# Fitting a minibinder to a helix-turn-helix transcriptional regulator

A surface of strands and loops, with hydrocarbon side chains beside charged ones, poses a chemical problem. Burying the hydrocarbon is favorable, but every polar group that loses its water needs a new partner. Here that surface belongs to a helix-turn-helix transcriptional regulator from Eubacteriales, and the binder is a 73-residue protein.

Target sequence: MLGNDTAFTLKTSYDRKRAIKMFLDNLSTSVLKLCDTRRLSYEAASERCDLSSRYFADIARGKTAPTILTLEKLCVGFDLTPNDLLIPSELWREMAFREPMPVTHIRCFHFFHGLTGFPVCPQCGRTLEREYQPYCDRCGQCLDWKGFSKATIILPQK

Starting binder: SELIYNLTNDEFRFLMREFNRIVERKGYESQLDSNGHFSYKTLRRIGRDLMEETGVPEDKIKSLVDVIYASEQ

Co-folded model of the target and the binder:
Amino acid sequence: MLGNDTAFTLKTSYDRKRAIKMFLDNLSTSVLKLCDTRRLSYEAASERCDLSSRYFADIARGKTAPTILTLEKLCVGFDLTPNDLLIPSELWREMAFREPMPVTHIRCFHFFHGLTGFPVCPQCGRTLEREYQPYCDRCGQCLDWKGFSKATIILPQK
Amino acid sequence: SELIYNLTNDEFRFLMREFNRIVERKGYESQLDSNGHFSYKTLRRIGRDLMEETGVPEDKIKSLVDVIYASEQ
Repeated sequence: MLGNDTAFTLKTSYDRKRAIKMFLDNLSTSVLKLCDTRRLSYEAASERCDLSSRYFADIARGKTAPTILTLEKLCVGFDLTPNDLLIPSELWREMAFREPMPVTHIRCFHFFHGLTGFPVCPQCGRTLEREYQPYCDRCGQCLDWKGFSKATIILPQK
Repeated sequence: SELIYNLTNDEFRFLMREFNRIVERKGYESQLDSNGHFSYKTLRRIGRDLMEETGVPEDKIKSLVDVIYASEQ
């Protein structure tokens, strides 16, 4: 029998504010590194990006949240993509859940009508209710079903 | 912890389908206990019938019988 602890913690506005600060910190770090590695003053870098030097300095120091249009100007001025500016840190490794993981196990349960097998999420280990779903509906892991016919049978221990 | 059995998804699905057909055809339902479970003795008997009808190797039949028995405990 599967035990199910259904207590969930919903994300708070504090968690969202932390995520926004993470992007601003990454952007600030990237801009600072670019200025250093390319030997650009804030004035020279801001000119490349068609931004005022004060606004550029605020971005570099993490003091302001730029618009999407400003982000575009930074990308054009430095000849970079948004990923180059926003994903320089280990914090973005969590997006690796988008990389497909093979479904390798089926967990079997005894019901009134006999044994029924359900796939197991390779990331979080939860029992999936549907075969061939593109993502785990519990943890969000992208799922690869190519080898599912060879998946191994498991049973929960009582 | 979870037990791992020497059966793939395809083997399990095929053998379970054939197992259930034998249970119905040969009337093994009369040997279910009040919880809907077979004794290990009965499971091995059905397993022998399954092996004879499908030609699947004995080690796979034993794995299926063991999976069913474990699920009932």

All structures and binding effects below come from computation, not experiment. Each trial mutates the incumbent, the best design so far. Residues numbered up to 73 are the binder's, and higher numbers are the target's.

## The binder's strand and helices

Trial 1 combines E2Q in the binder's first strand with R13M in its first helix. The starting design has no reliable placement on the target, so neither old residue has assignable contacts. The predicted verdict is destabilizing for binding. The variant cannot be placed either, and the loss of either charge could be responsible.

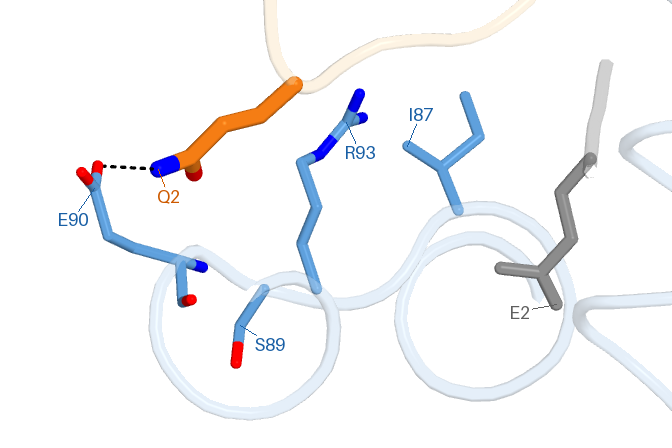
E2Q near target I87, S89, E90 and R93, with the old binder overlaid on the new pose, the old side chain gray, the new one orange and target residues blue. Only one of the repeated predictions is pictured each time, with dashes for its possible hydrogen bonds; the discussion ignores those that don't recur across predictions.

Trial 2 makes E2I alone, replacing the same acid with a branched hydrocarbon. If it goes ahead, the incumbent is expected to remain the better binder. No dependable contacts explain this, although it suggests that position 2 prefers an acid.

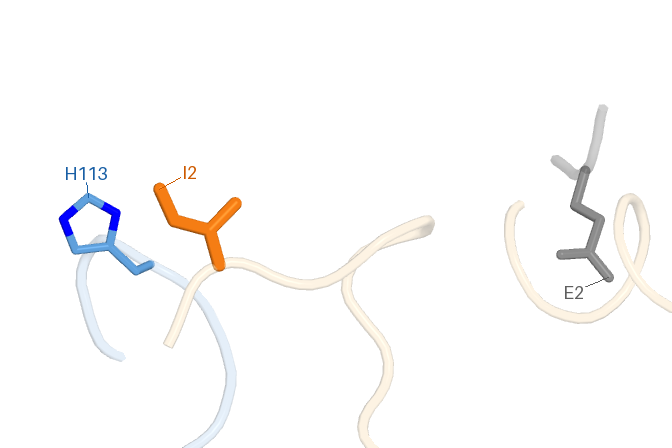
E2I near target H113, with the old binder overlaid on the new pose.

Trial 3 pairs T8S, in the loop after the strand, with D10R in the first helix, again with no known partners. Once these mutations are made, the modelled interaction is undermined. Placement stays uncertain, and the charge reversal cannot be separated from the loss of threonine's methyl group.

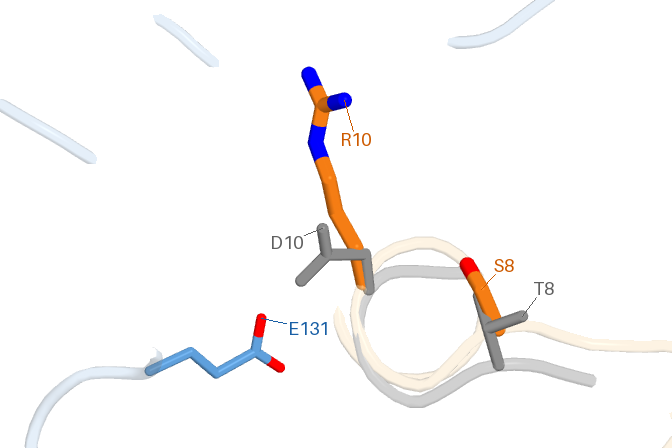
T8S and D10R with target E131, the old binder overlaid on the new pose.

Trial 4 couples D10R with V67F, which enlarges a third-helix side chain whose contacts are also undefined. The pair is computed to destabilize binding. Its position on the target remains unresolved. D10R is common to both setbacks, but it is never tested alone.

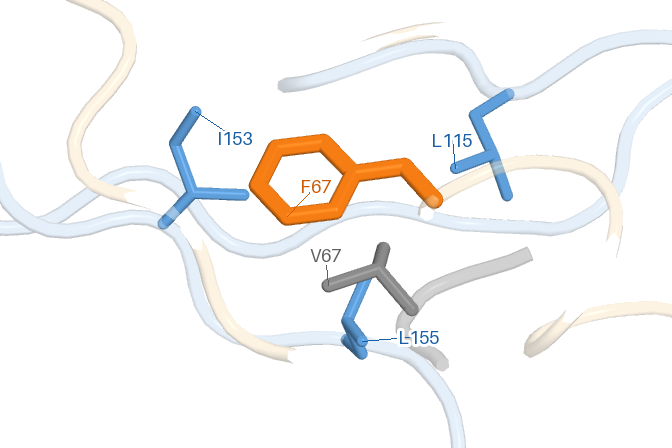
V67F with target L115, I153 and L155.

## The strand and the neighboring surface

Trial 5 makes L3K, exchanging a strand leucine with no assigned partner for a long, positively charged side chain. With this mutation, the incumbent is predicted to be outperformed. A credible complex now appears, in which K3 forms a backbone hydrogen bond with target L155 and rests against Q157. Leucine has the same backbone, so the advantage probably lies in lysine's fit to polar surroundings. L3K is carried forward.

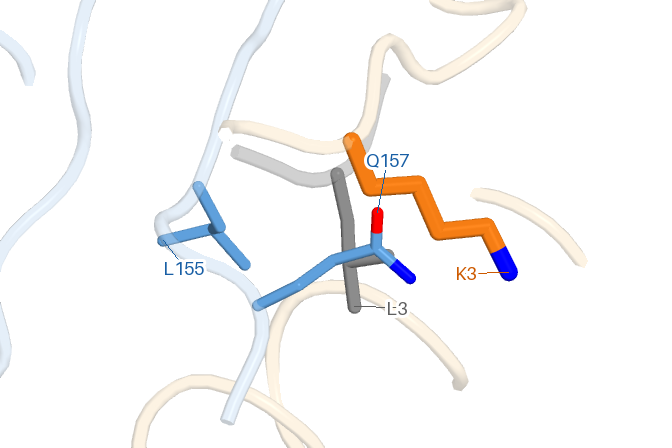
L3K with target L155 and Q157.

Trial 6 introduces E2D and I4E. Binder E2 forms a salt bridge with target R107 and touches I154, L155 and P156, while I4 lies against I154. Once both are changed, the predicted interaction is strengthened, and both mutations are kept. D2 retains these partners except P156. E4 still meets I154, reaches T152 and hydrogen-bonds to H105. That bond, impossible for isoleucine, is a plausible cause, though this trial alone cannot assign credit.

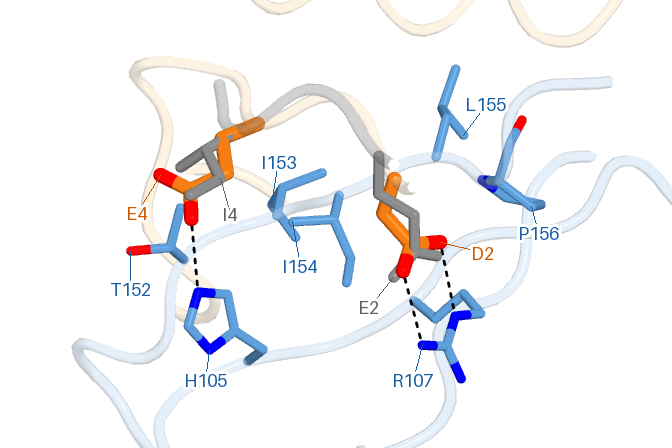
E2D and I4E with target H105, R107 and T152 through P156.

Trial 7 combines S1Q with F12H. Binder S1 shares a backbone hydrogen bond with target Q157, and F12, in the first helix, sits against C108, L115 and I153. The computed verdict is strongly destabilizing. Q1 keeps the backbone bond, but H12 loses C108, and binder D2 and S71 both lose contact with target L155. A smaller, more polar ring probably suits this hydrophobic patch poorly.

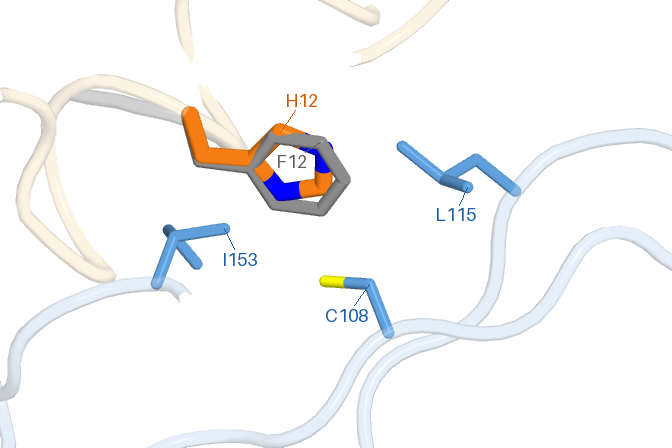
F12H with target C108, L115 and I153.

Trial 8 makes K3L together with E72Y. K3 contacts target L155 and Q157, and E72, in the third helix, touches H110. If the pair goes ahead, the incumbent is predicted to stay ahead as a binder. Y72 still meets H110 and L3 keeps the bond to L155, but Q157 loses both its contact with position 3 and its bond to S1. This agrees with a preference for lysine, although E72Y may contribute.

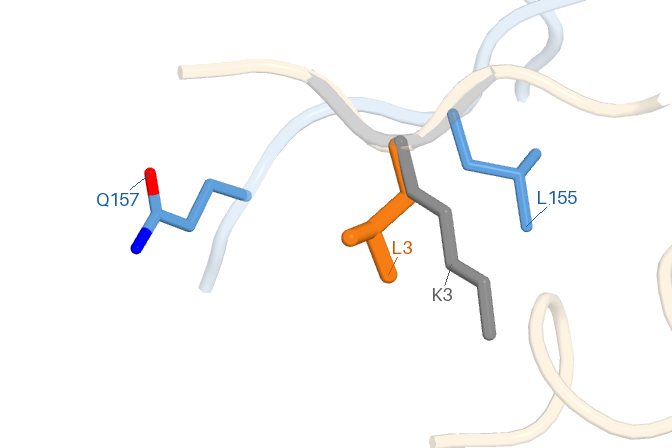
K3L with target L155 and Q157.

Trial 9 makes D2E, lengthening the acid that pairs with target R107 and touches I154 and L155. Once it is made, the modelled interaction is about the same as the incumbent's, so D2 stays. E2 keeps all those contacts. Since either acid serves, the gain in trial 6 most likely comes from I4E.

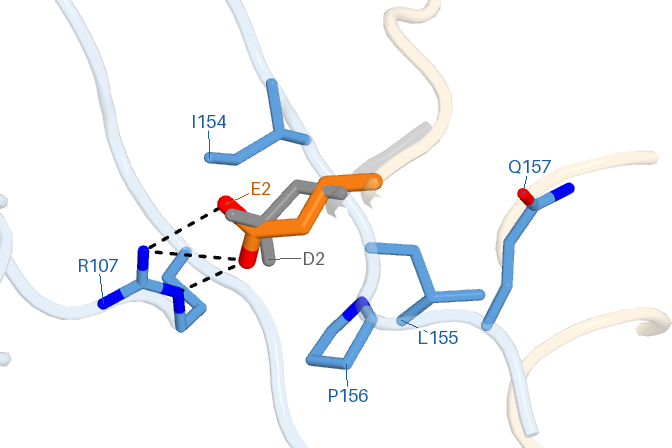
D2E with target R107 and I154 through Q157.

## The flanks of the strand

Trial 10 makes S71Y in the third helix, where serine lies against target H110 and L155. The mutation is predicted to be severely destabilizing for binding. Yet tyrosine keeps both partners, adds F109 and L115, and hydrogen-bonds to the backbone of H110. The contacts do not explain the loss; accommodating the large ring may cost more than it returns.

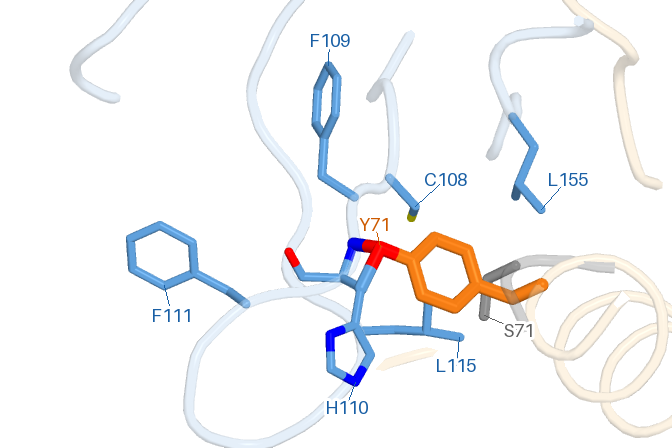
S71Y with target F109, H110, L115 and L155.

Trial 11 joins L7H to D10W. Binder L7 lies against target I153 and D10 against S149, each with a backbone hydrogen bond, and D10 also forms a salt bridge with K150. If both go ahead, the incumbent is expected to be the better binder by far. The variant has no reliable placement. Putting a polar ring at 7 or a bulky, uncharged one at 10 could each disturb this junction.

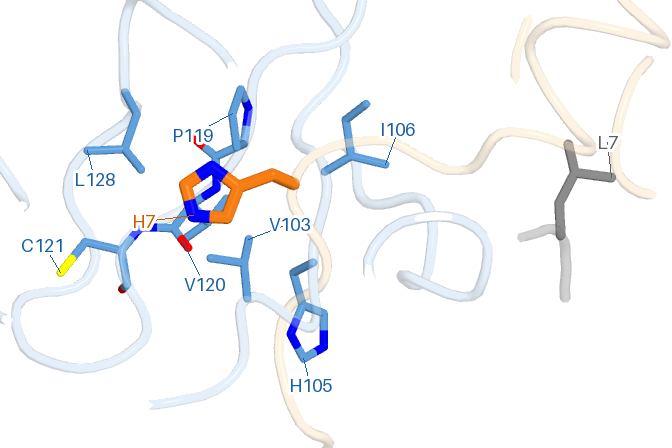
L7H with target V103, H105, I106 and P119, the variant overlaid on the earlier design's pose.

Trial 12 tests S1Q alone, at the terminal residue bonded to target Q157. With glutamine in place, the predicted interaction is essentially preserved, and S1 is retained. The bond persists, as expected of one between backbones. This points to F12H as the cause of the large loss in trial 7.

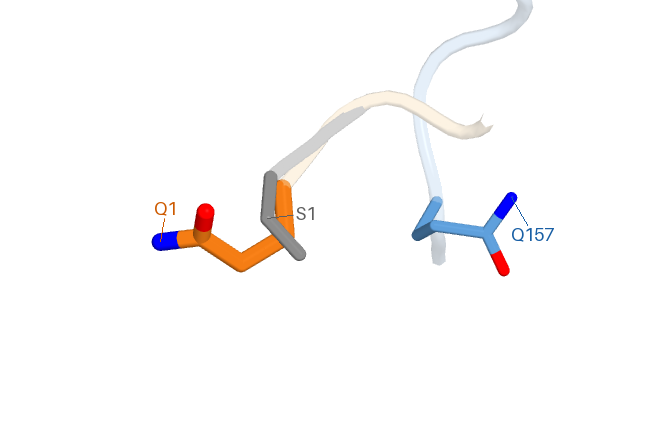
S1Q with target Q157.

## The turn into the first helix

Trial 13 combines D2E, beside target R107, with N9V. Binder N9 touches target I106 and S149, hydrogen-bonds to the backbone of F148, and pairs its own backbone with that of A151. The modelled effect is strongly destabilizing. E2 keeps the contacts of D2. V9 touches I106, F148, S149 and A151 and keeps the A151 bond, but the F148 bond disappears, as does the salt bridge from D10 to K150. Contacts at binder E4 and V67 also shift. Because D2E alone is neutral, the missing asparagine amide is the likely cause.

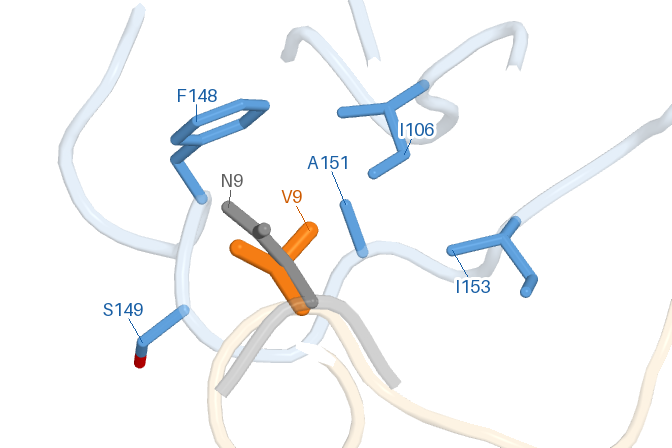
N9V with target I106, F148, S149 and A151.

Trial 14 makes T8K, at a loop residue resting against target K150. If it goes ahead, the incumbent is predicted to be roughly matched, so T8 stays. K8 still touches K150 and adds a hydrogen bond to T152, while binder N9 and D10 gain packing against A151 and K150, respectively. The cost of ordering a flexible lysine may offset these additions.

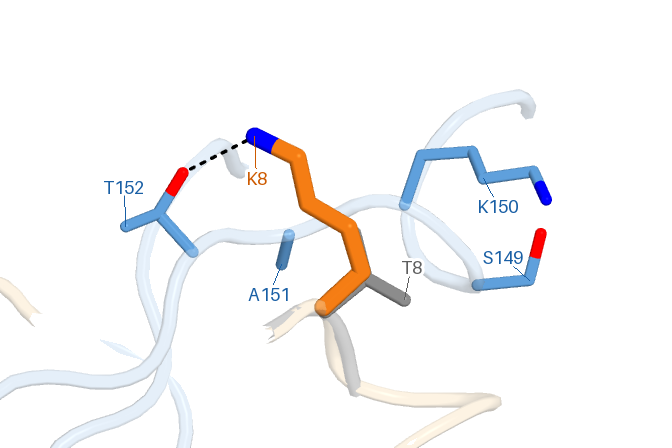
T8K with target S149 through T152.

Trial 15 makes N9D, turning the amide bonded to the backbone of target F148 into a carboxylate of similar shape. Once it is made, the computed interaction is badly undermined. The binder can no longer be placed reliably. Aspartate, like valine, has no side-chain hydrogen-bond donor, so both results suggest that position 9 needs one.

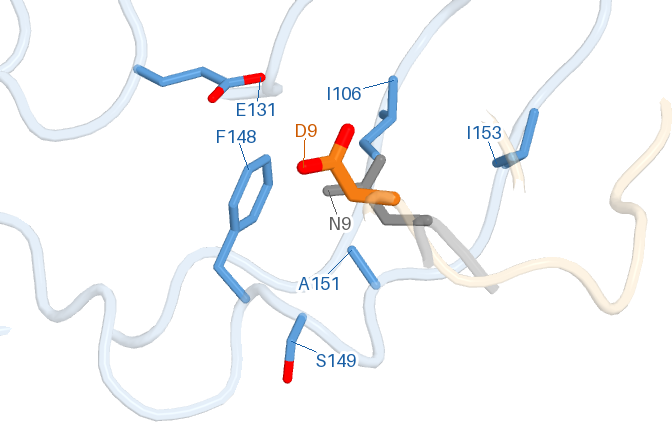
N9D with target I106, E131, F148, S149 and A151.

## The third helix

Trial 16 makes A70D, where alanine only grazes target L155. The predicted verdict is stabilizing for binding, and A70D is carried forward. D70 likewise makes only marginal contact. Elsewhere, binder V67 moves from target L115 to I153, and S71 loses H110. These contacts offer no clear explanation, and the benefit may come indirectly from the added charge or a shift of the helix.

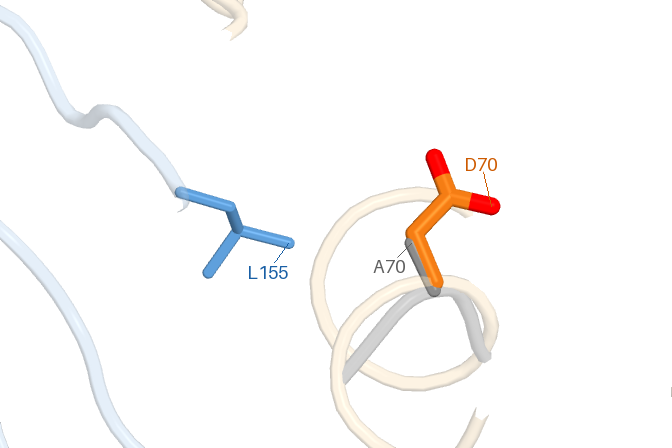
A70D with target L155.

Trial 17 makes E72T, shortening and neutralizing the side chain against target H110. With this mutation, the incumbent is expected to be about equalled as a binder, and E72 remains. Threonine also touches H110, suggesting that this contact does not depend on charge.

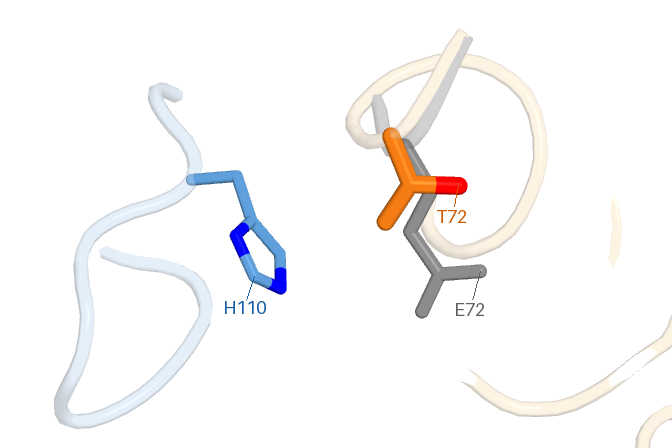
E72T with target H110.

## The interface as a whole

The best design carries E2D, L3K, I4E and A70D. It has a confidently modelled interface and is predicted to bind far better than the starting design.

Final binder: SDKEYNLTNDEFRFLMREFNRIVERKGYESQLDSNGHFSYKTLRRIGRDLMEETGVPEDKIKSLVDVIYDSEQ

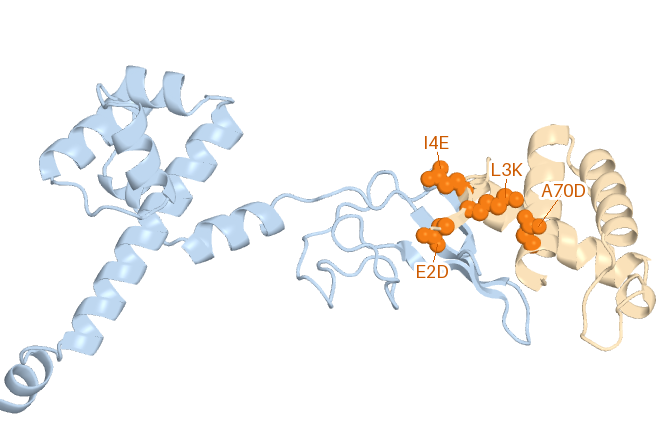
The whole final complex, with the target pale blue, the binder pale orange and side chains that differ from the start as orange spheres.

The predictions favor a binder that pairs its backbone with the target's strand, position 3 bonding to L155 and positions 5 and 7 to I153. Along this stretch they prefer either acid at 2 for target R107, lysine over leucine at 3, and glutamate at 4 to reach H105.

In the first helix, they favor asparagine at 9 for the backbone of target F148 and phenylalanine at 12 for C108, L115 and I153. Binder L7 against I153, D10 with K150 and R13 with E131 also appear worth keeping, though none is tested alone. In the third helix, they favor aspartate at 70 and the small serine at 71, against target L155. Positions 1, 8 and 72 tolerate the single mutations tried.

The changes to avoid, by these predictions, are removing the acid at 2, losing the amide at 9, making the ring at 12 polar and placing a bulky ring at 71, even when it touches more of the target.